User: The target is a GNAT acetyltransferase domain-containing protein from Pseudomonadota.

Target sequence: MFEITEFVQPAELRERLLQERAELAKQTTCTHQFAAYENLAEVGYLSFDDRSDIKTGVLYEVFVLLQFRHRGAGSKLVTFAEDFARSIGCTRVRLTVNAFDLSVGHNWLESWYAKRGYLIAQDGSQEYEKYLQAVEQAARESGAPEAE

Starting minibinder: SLEELEERIAEAEELIEELAEKSPEARALLEQILENVRKAAESDSAISDAKEQIEQAASLLSDEDAEKLRHAVFNVKRERDFYMTELKREARQ

Folding the sequences together gives this model.
Amino acid sequence: MFEITEFVQPAELRERLLQERAELAKQTTCTHQFAAYENLAEVGYLSFDDRSDIKTGVLYEVFVLLQFRHRGAGSKLVTFAEDFARSIGCTRVRLTVNAFDLSVGHNWLESWYAKRGYLIAQDGSQEYEKYLQAVEQAARESGAPEAE
Amino acid sequence: SLEELEERIAEAEELIEELAEKSPEARALLEQILENVRKAAESDSAISDAKEQIEQAASLLSDEDAEKLRHAVFNVKRERDFYMTELKREARQ
């Protein structure tokens, strides 16, 4: 069972490494933070900035604990961020491709986001963006989207 | 706000100074990153330049220190983006 739950303070997290990441990432008044769980194990974290004032969700950090990588948790967190962005009125999600975790190569991460529909923005920012399609029926399970 | 941006800049400055003492071979790149961080409110390219310099510096730092540096600089970028939006909004009024 895969679940994604919002938290407010990093101290609410069980895993020390995730707690430390959330503490380093800081928060703004527009920041939403989410933890991902797989069968009660805390596996990952998402930091998201609500810029719905310019119709944009900002994906600040997605981090999955090393022992849980390559099982789709990162994809589920990104899709959750896209669904959340739609729910608050955003028409796009933006991100900067930089691995806060050095174990992930920059070029690999660029390819990973590109496969999920993120393209370099045409405004010279060197950020990546994805324009969100009209709301489709959400997967029955929160955070478990079905690709078309 | 400008005040929050200045706070993030000060946090990044403190970390960079600490890292430069801890890892002297990275000092030249860290000083370039610091210069760009200080220009964040005034320069559109400063954060992009700092991002590239972090990638060069990462091979000269521990993984933990490189991760802290990325967070500190990107926290500045985040606050810069909010600050720039407020400036544009005020200019329209």

All structures and binding outcomes here are computed, with no affinity measurements behind them.

The first mutant of the binder is K51F/E55S/R70Y/H71R. K51 and R70 hydrogen-bond to the target's V97 and A99 backbones, respectively, H71 bonds to its E61, and E55 makes no steady contact. Does this disrupt association?

Reply: Yes, predicted association is disrupted, so the starting design remains the reference. R71 forms a salt bridge with E61 but sits near the target's like-charged R21. Both backbone bonds vanish, as does position 70's contact with the target's L102. Any of these could contribute.

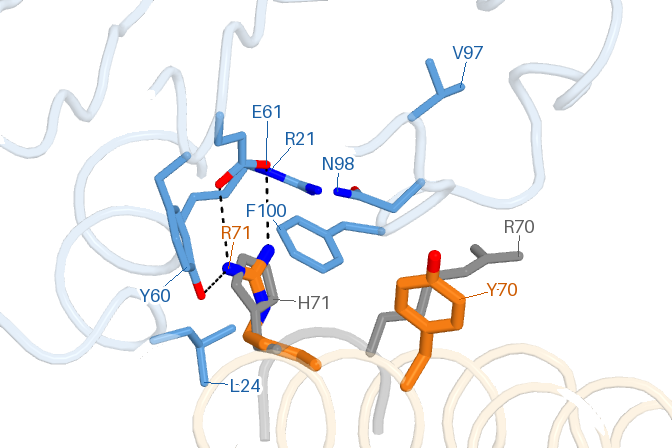
H71R and R70Y near the target's R21, E61 and F100, with old side chains gray, new ones orange and target residues blue. Dashes in these pictures mark polar contacts in a single prediction; some don't hold up in repeat predictions, and the text doesn't count them.

User: Next is A66I/E67Q/R78V/D81N. A66 has no steady partner, E67 pairs with the target's R21, R78 pairs with its D49 amid several hydrogen bonds, and D81 lies near its E127. Does this compromise binding?

Reply: Yes, severely in the prediction, which yields no reliable bound arrangement. Removing two salt-bridging side chains is a plausible cause, though the four substitutions cannot be separated.

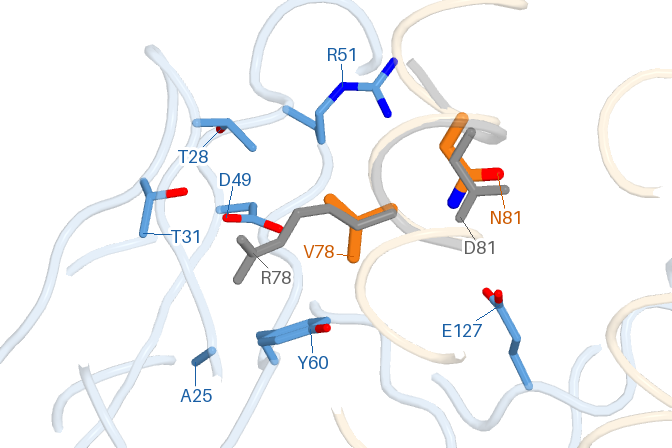
R78V and D81N overlaid on the reference pose, near the target's D49, Y60 and E127.

User: Should D63F/R70K go into affinity maturation? Both are on the binder's fourth helix, where D63 has no steady contact and R70 touches the target's A99, F100 and L102.

Reply: Yes, it seems to boost predicted binding and becomes the reference. K70 preserves arginine's contacts, while F63 reaches L102. The added hydrophobic contact may explain the gain, although neither substitution is tried alone.

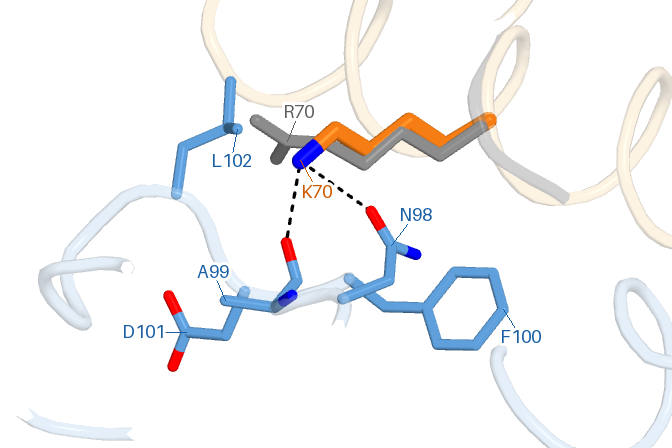
R70K beside the target's A99, F100 and L102.

User: E11, on the binder's first helix, forms a salt bridge with the target's K26. Does E11Q disrupt association?

Reply: Yes, modelled association weakens, so E11 stays. Neutral glutamine only grazes K26, suggesting that a firm contact with this lysine helps.

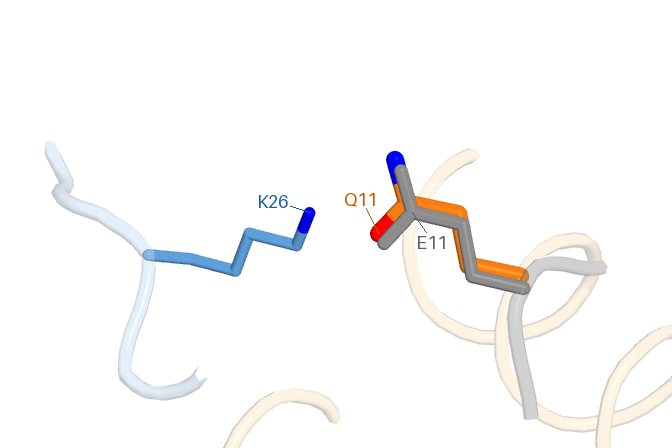
E11Q beside the target's K26.

User: The binder's F82 rests against the target's T28, C30, D49 and R51. Does F82E compromise binding relative to the reference?

Reply: Yes, it is predicted to, and is dropped. E82 keeps T28 and C30 and hydrogen-bonds to the target's T29, but loses D49 and R51. Even a new salt bridge from the binder's D81 to R51 does not compensate. This patch probably prefers a nonpolar cover.

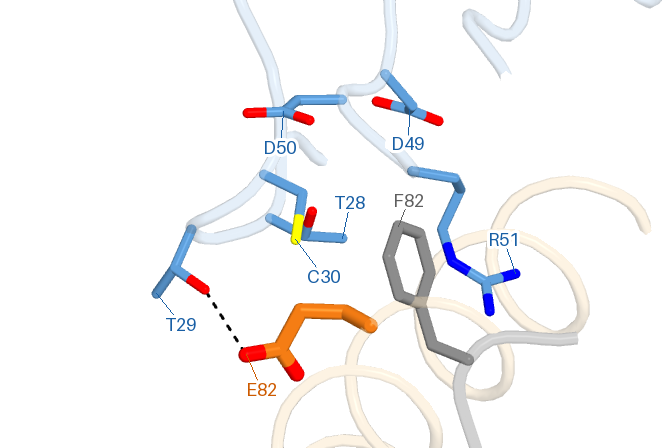
F82E among the target's T28, T29, C30 and R51.

User: Should E67W/F82H go forward? F82 covers that same patch, while E67 pairs with the target's R21, touches its F100 and bonds to its L102 backbone.

Reply: No, it seems to undermine predicted binding badly. W67 lies against the target's R21, F63 and F100, but loses both the salt bridge and the backbone bond. H82 merely brushes R51. Both losses may matter.

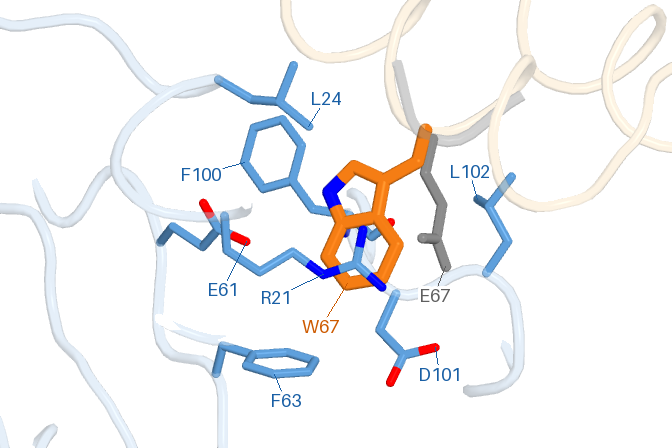
E67W near the target's R21, F63, F100 and L102.

User: Consider K51F/H71R/F74I/R78K. K51 grazes the target's T96, H71 bonds to its E61, F74 covers its Y60, T96, N98 and F100, and R78 pairs with its D49. Is association disrupted?

Reply: Yes, greatly in the model, and the binder shifts position. F51 meets T96 and N98, but R71 again approaches the target's R21, and I74 scarcely reaches Y60. K78 retains only the target's S47 and Y60, suggesting that positive charge alone cannot reproduce arginine's network. No single substitution can be blamed.

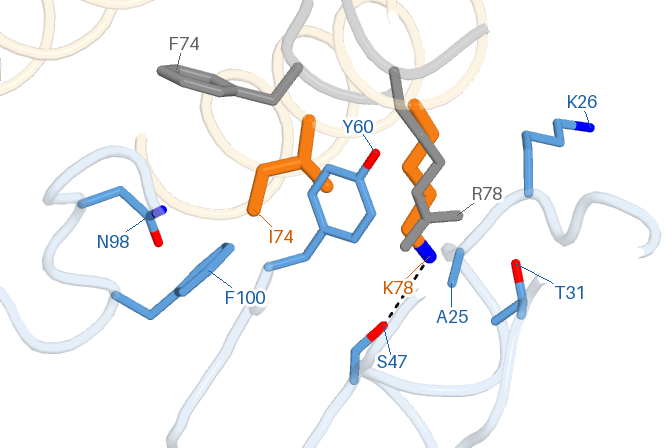
R78K and F74I near the target's S47, Y60 and F100.

User: The binder's E79 only skims the target's T28. Does E79I compromise binding?

Reply: Yes, the predicted loss is large. I79 sits against T28, but the binder's H71 loses its hydrogen bond to E61, and its F74 loses a backbone bond to Y60. The local contact does not explain this; isoleucine may subtly reseat the helix.

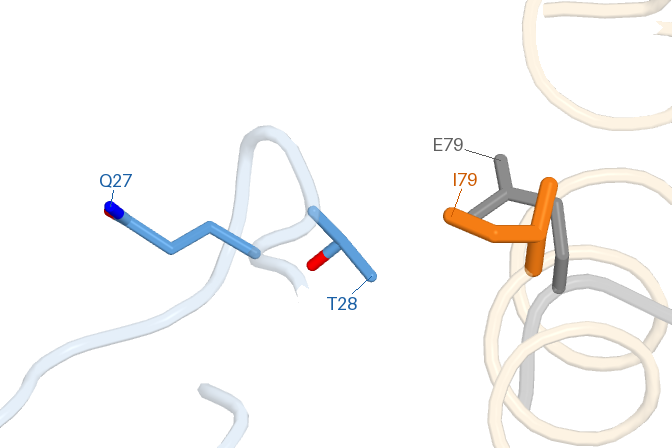
E79I beside the target's Q27 and T28.

User: Should F74L/T85V enter maturation? F74 spans the target's Y60, T96, N98 and F100, and T85 hydrogen-bonds to its R51.

Reply: No, predicted binding falls sharply. L74 keeps only Y60 and F100, and V85 touches R51 without a hydroxyl to bond with. The binder's N75 also loses its hydrogen bonds to Y60, so lost polar contacts may matter alongside packing.

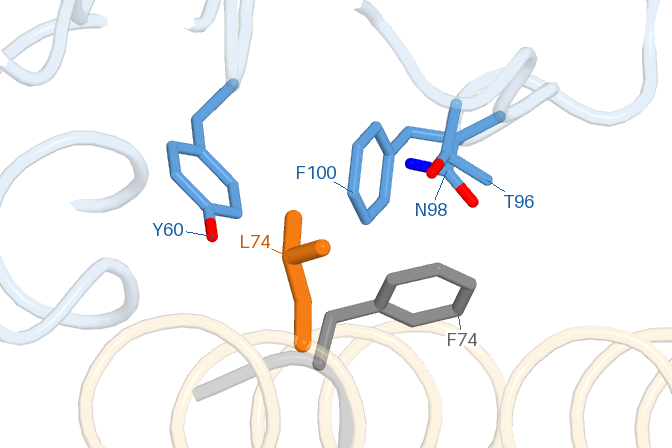
F74L near the target's Y60, T96, N98 and F100.

User: R78 hydrogen-bonds to the target's S47 and its A25 and K26 backbones, lies against its T28 and Y60, and pairs with its D49. Does R78N disrupt association?

Reply: Yes, predicted association is severely disrupted, leaving no dependable pose. This substitution isolates R78. Its long, charged side chain carries several hydrogen-bond donors and probably ties together groups that short, neutral asparagine cannot span.

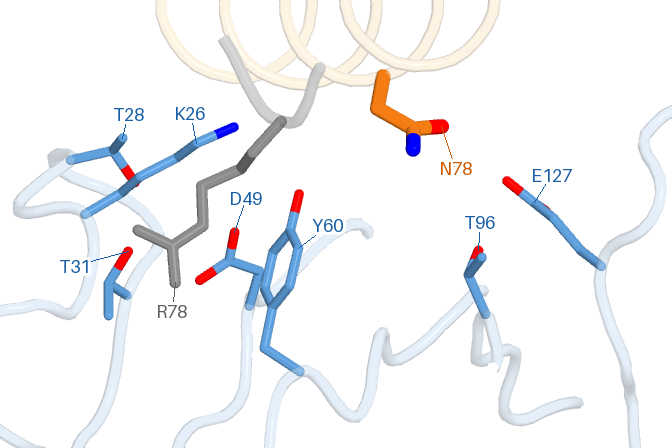
R78N with the target's K26, T28, D49 and Y60.

User: Does F74A, which removes the ring lying over the target's Y60, T96, N98 and F100, compromise binding?

Reply: Yes, heavily, according to the prediction. A74 touches only Y60 and loses the backbone hydrogen bond to it. A methyl group is probably too small to seat the helix here.

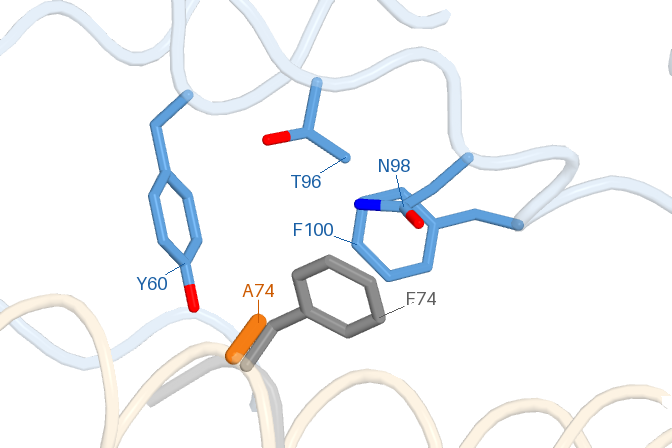
F74A near the target's Y60, T96, N98 and F100.

User: Should E11D/R78Y/F82L/T85V go forward? E11 and R78 pair with the target's K26 and D49, respectively, F82 covers its C30 patch, and T85 bonds to its R51.

Reply: No, it seems to undermine predicted binding drastically, and no credible pose emerges. Given R78N, losing the arginine may be enough, though the others could contribute.

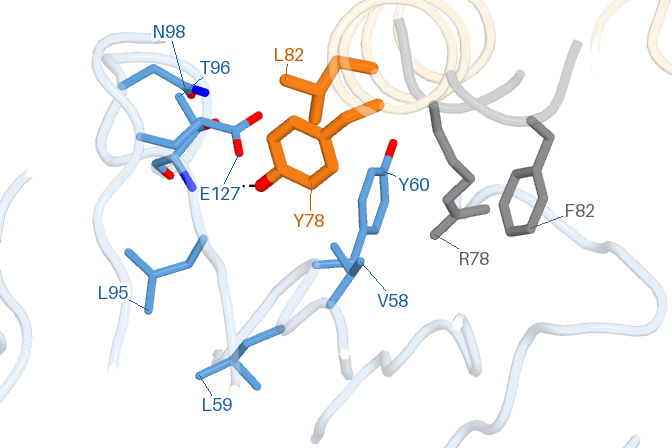
R78Y and F82L with the target's Y60, T96, N98 and E127.

User: The binder's H71 touches the target's L24, A25 and F100 and hydrogen-bonds to its E61. Does H71Y disrupt association?

Reply: No, predicted association is promoted, and this becomes the reference. Y71 keeps those contacts and adds a hydrogen bond to the target's R21. An uncharged ring with a hydroxyl seems to suit a hydrophobic site bordered by opposite charges, even though the binder's R78 loses two hydrogen bonds.

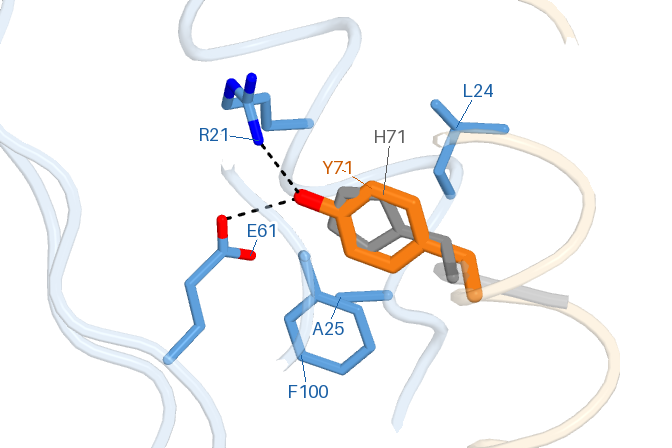
H71Y among the target's R21, L24, A25, E61 and F100.

User: A66 now grazes the target's L102, and R92 has no steady contact. Does A66L/R92K compromise binding?

Reply: No, it roughly matches the reference in predicted binding and is not kept. L66 settles against L102, K92 remains without a partner, and the binder's K70 loses packing with the target's A99. The small changes may cancel.

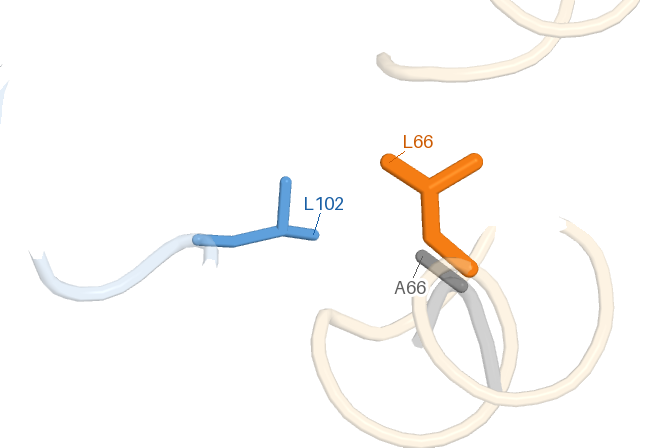
A66L beside the target's L102.

User: Should F63M/A66L/F82I/R89K go into maturation? The binder's F63 and A66 now just brush the target's L102, F82 covers its T28, C30 and R51, and R89 pairs with its D53.

Reply: Yes, it seems to boost predicted binding and becomes the reference. M63 and L66 both press on L102, I82 preserves phenylalanine's contacts, and K89 keeps the salt bridge while lying against D53. R78 also gains hydrogen bonds to the target's T31 and K26 backbone. The helix may fit better overall, but the credit cannot be divided.

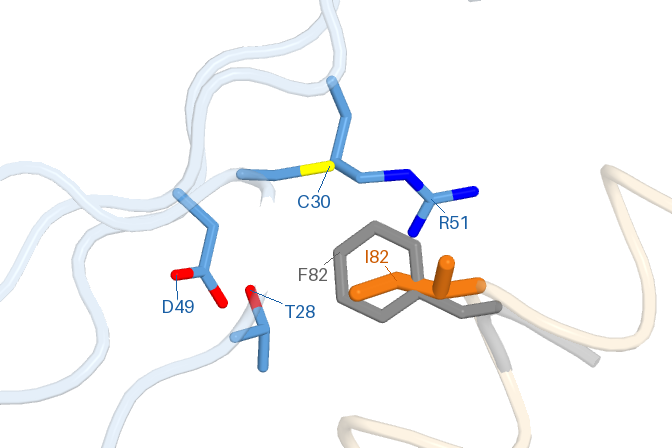
F82I near the target's T28, C30 and R51.

User: Y71 hydrogen-bonds to the target's R21 and E61 and contacts its L24, A25 and F100. Does Y71M disrupt association?

Reply: Yes, computed association weakens, so Y71 stays. Methionine keeps the three hydrophobic contacts but neither hydrogen bond, suggesting that tyrosine's hydroxyl earns its place.

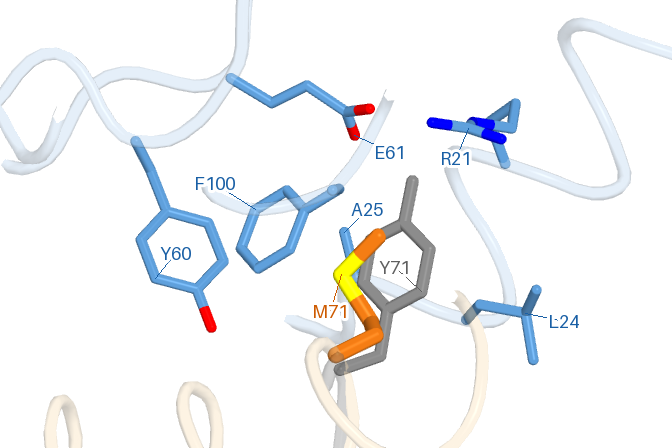
Y71M among the target's R21, L24, E61 and F100.

User: E11 pairs with the target's K26, and F74 now covers its Y60, T96, A99 and F100. Does E11H/F74N compromise binding?

Reply: No, predicted binding is about equal, and the reference stands. H11 rests against K26, while N74 keeps Y60, F100 and the backbone bond to Y60. The binder's R8 gains contacts with the target's K26 and Q27, perhaps compensating. In this setting, neither the salt bridge at 11 nor the ring at 74 appears indispensable.

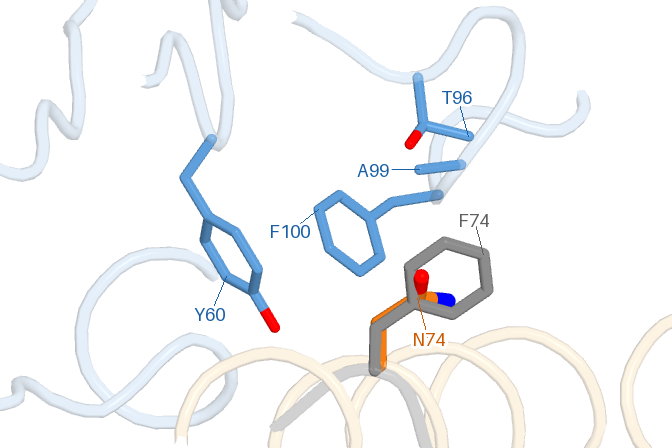
F74N near the target's Y60, T96, A99 and F100.

User: Which design comes out best?

Reply: The one carrying D63M/A66L/R70K/H71Y/F82I/R89K. It is predicted to bind far better than the start, with a confidently modelled interface.

Final sequence: SLEELEERIAEAEELIEELAEKSPEARALLEQILENVRKAAESDSAISDAKEQIEQAASLLSMEDLEKLKYAVFNVKRERDIYMTELKKEARQ

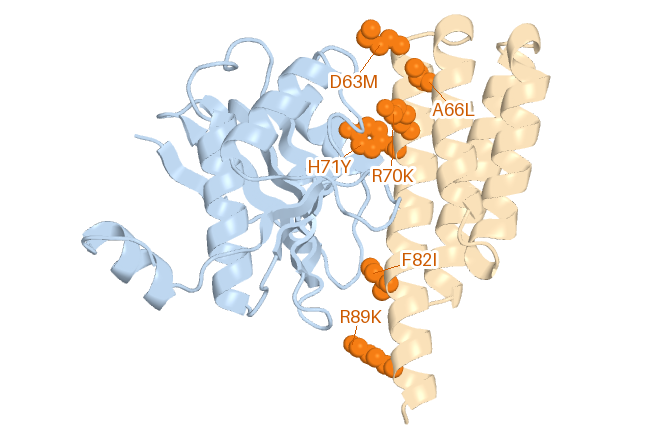
The final complex, with the target pale blue, the binder pale orange and the side chains that differ from the start as orange spheres.

User: What does this target want from a binder?

Reply: The predictions favor an interface carried by the binder's fourth helix. Arginine at 78 engages the target's D49 and nearby hydrogen-bond acceptors, and every mutant replacing it fares far worse. Tyrosine at 71 covers the target's L24, A25 and F100 while bonding to its R21 and E61. Position 74 should reach the target's Y60 and F100: phenylalanine does, and asparagine is tolerated alongside H11.

Around these, the favored design places hydrophobic side chains at 63 and 66 against the target's L102, and at 82 against its T28 and C30. The binder's E11, E67 and K89 pair with the target's K26, R21 and D53, respectively, while its K70, N75 and T85 supply hydrogen bonds.

The predictions argue against glutamine at 11, methionine at 71, alanine at 74, isoleucine at 79 and glutamate at 82. Arginine at 71, close to the target's R21, also looks unfavorable, though it appears only in combinations.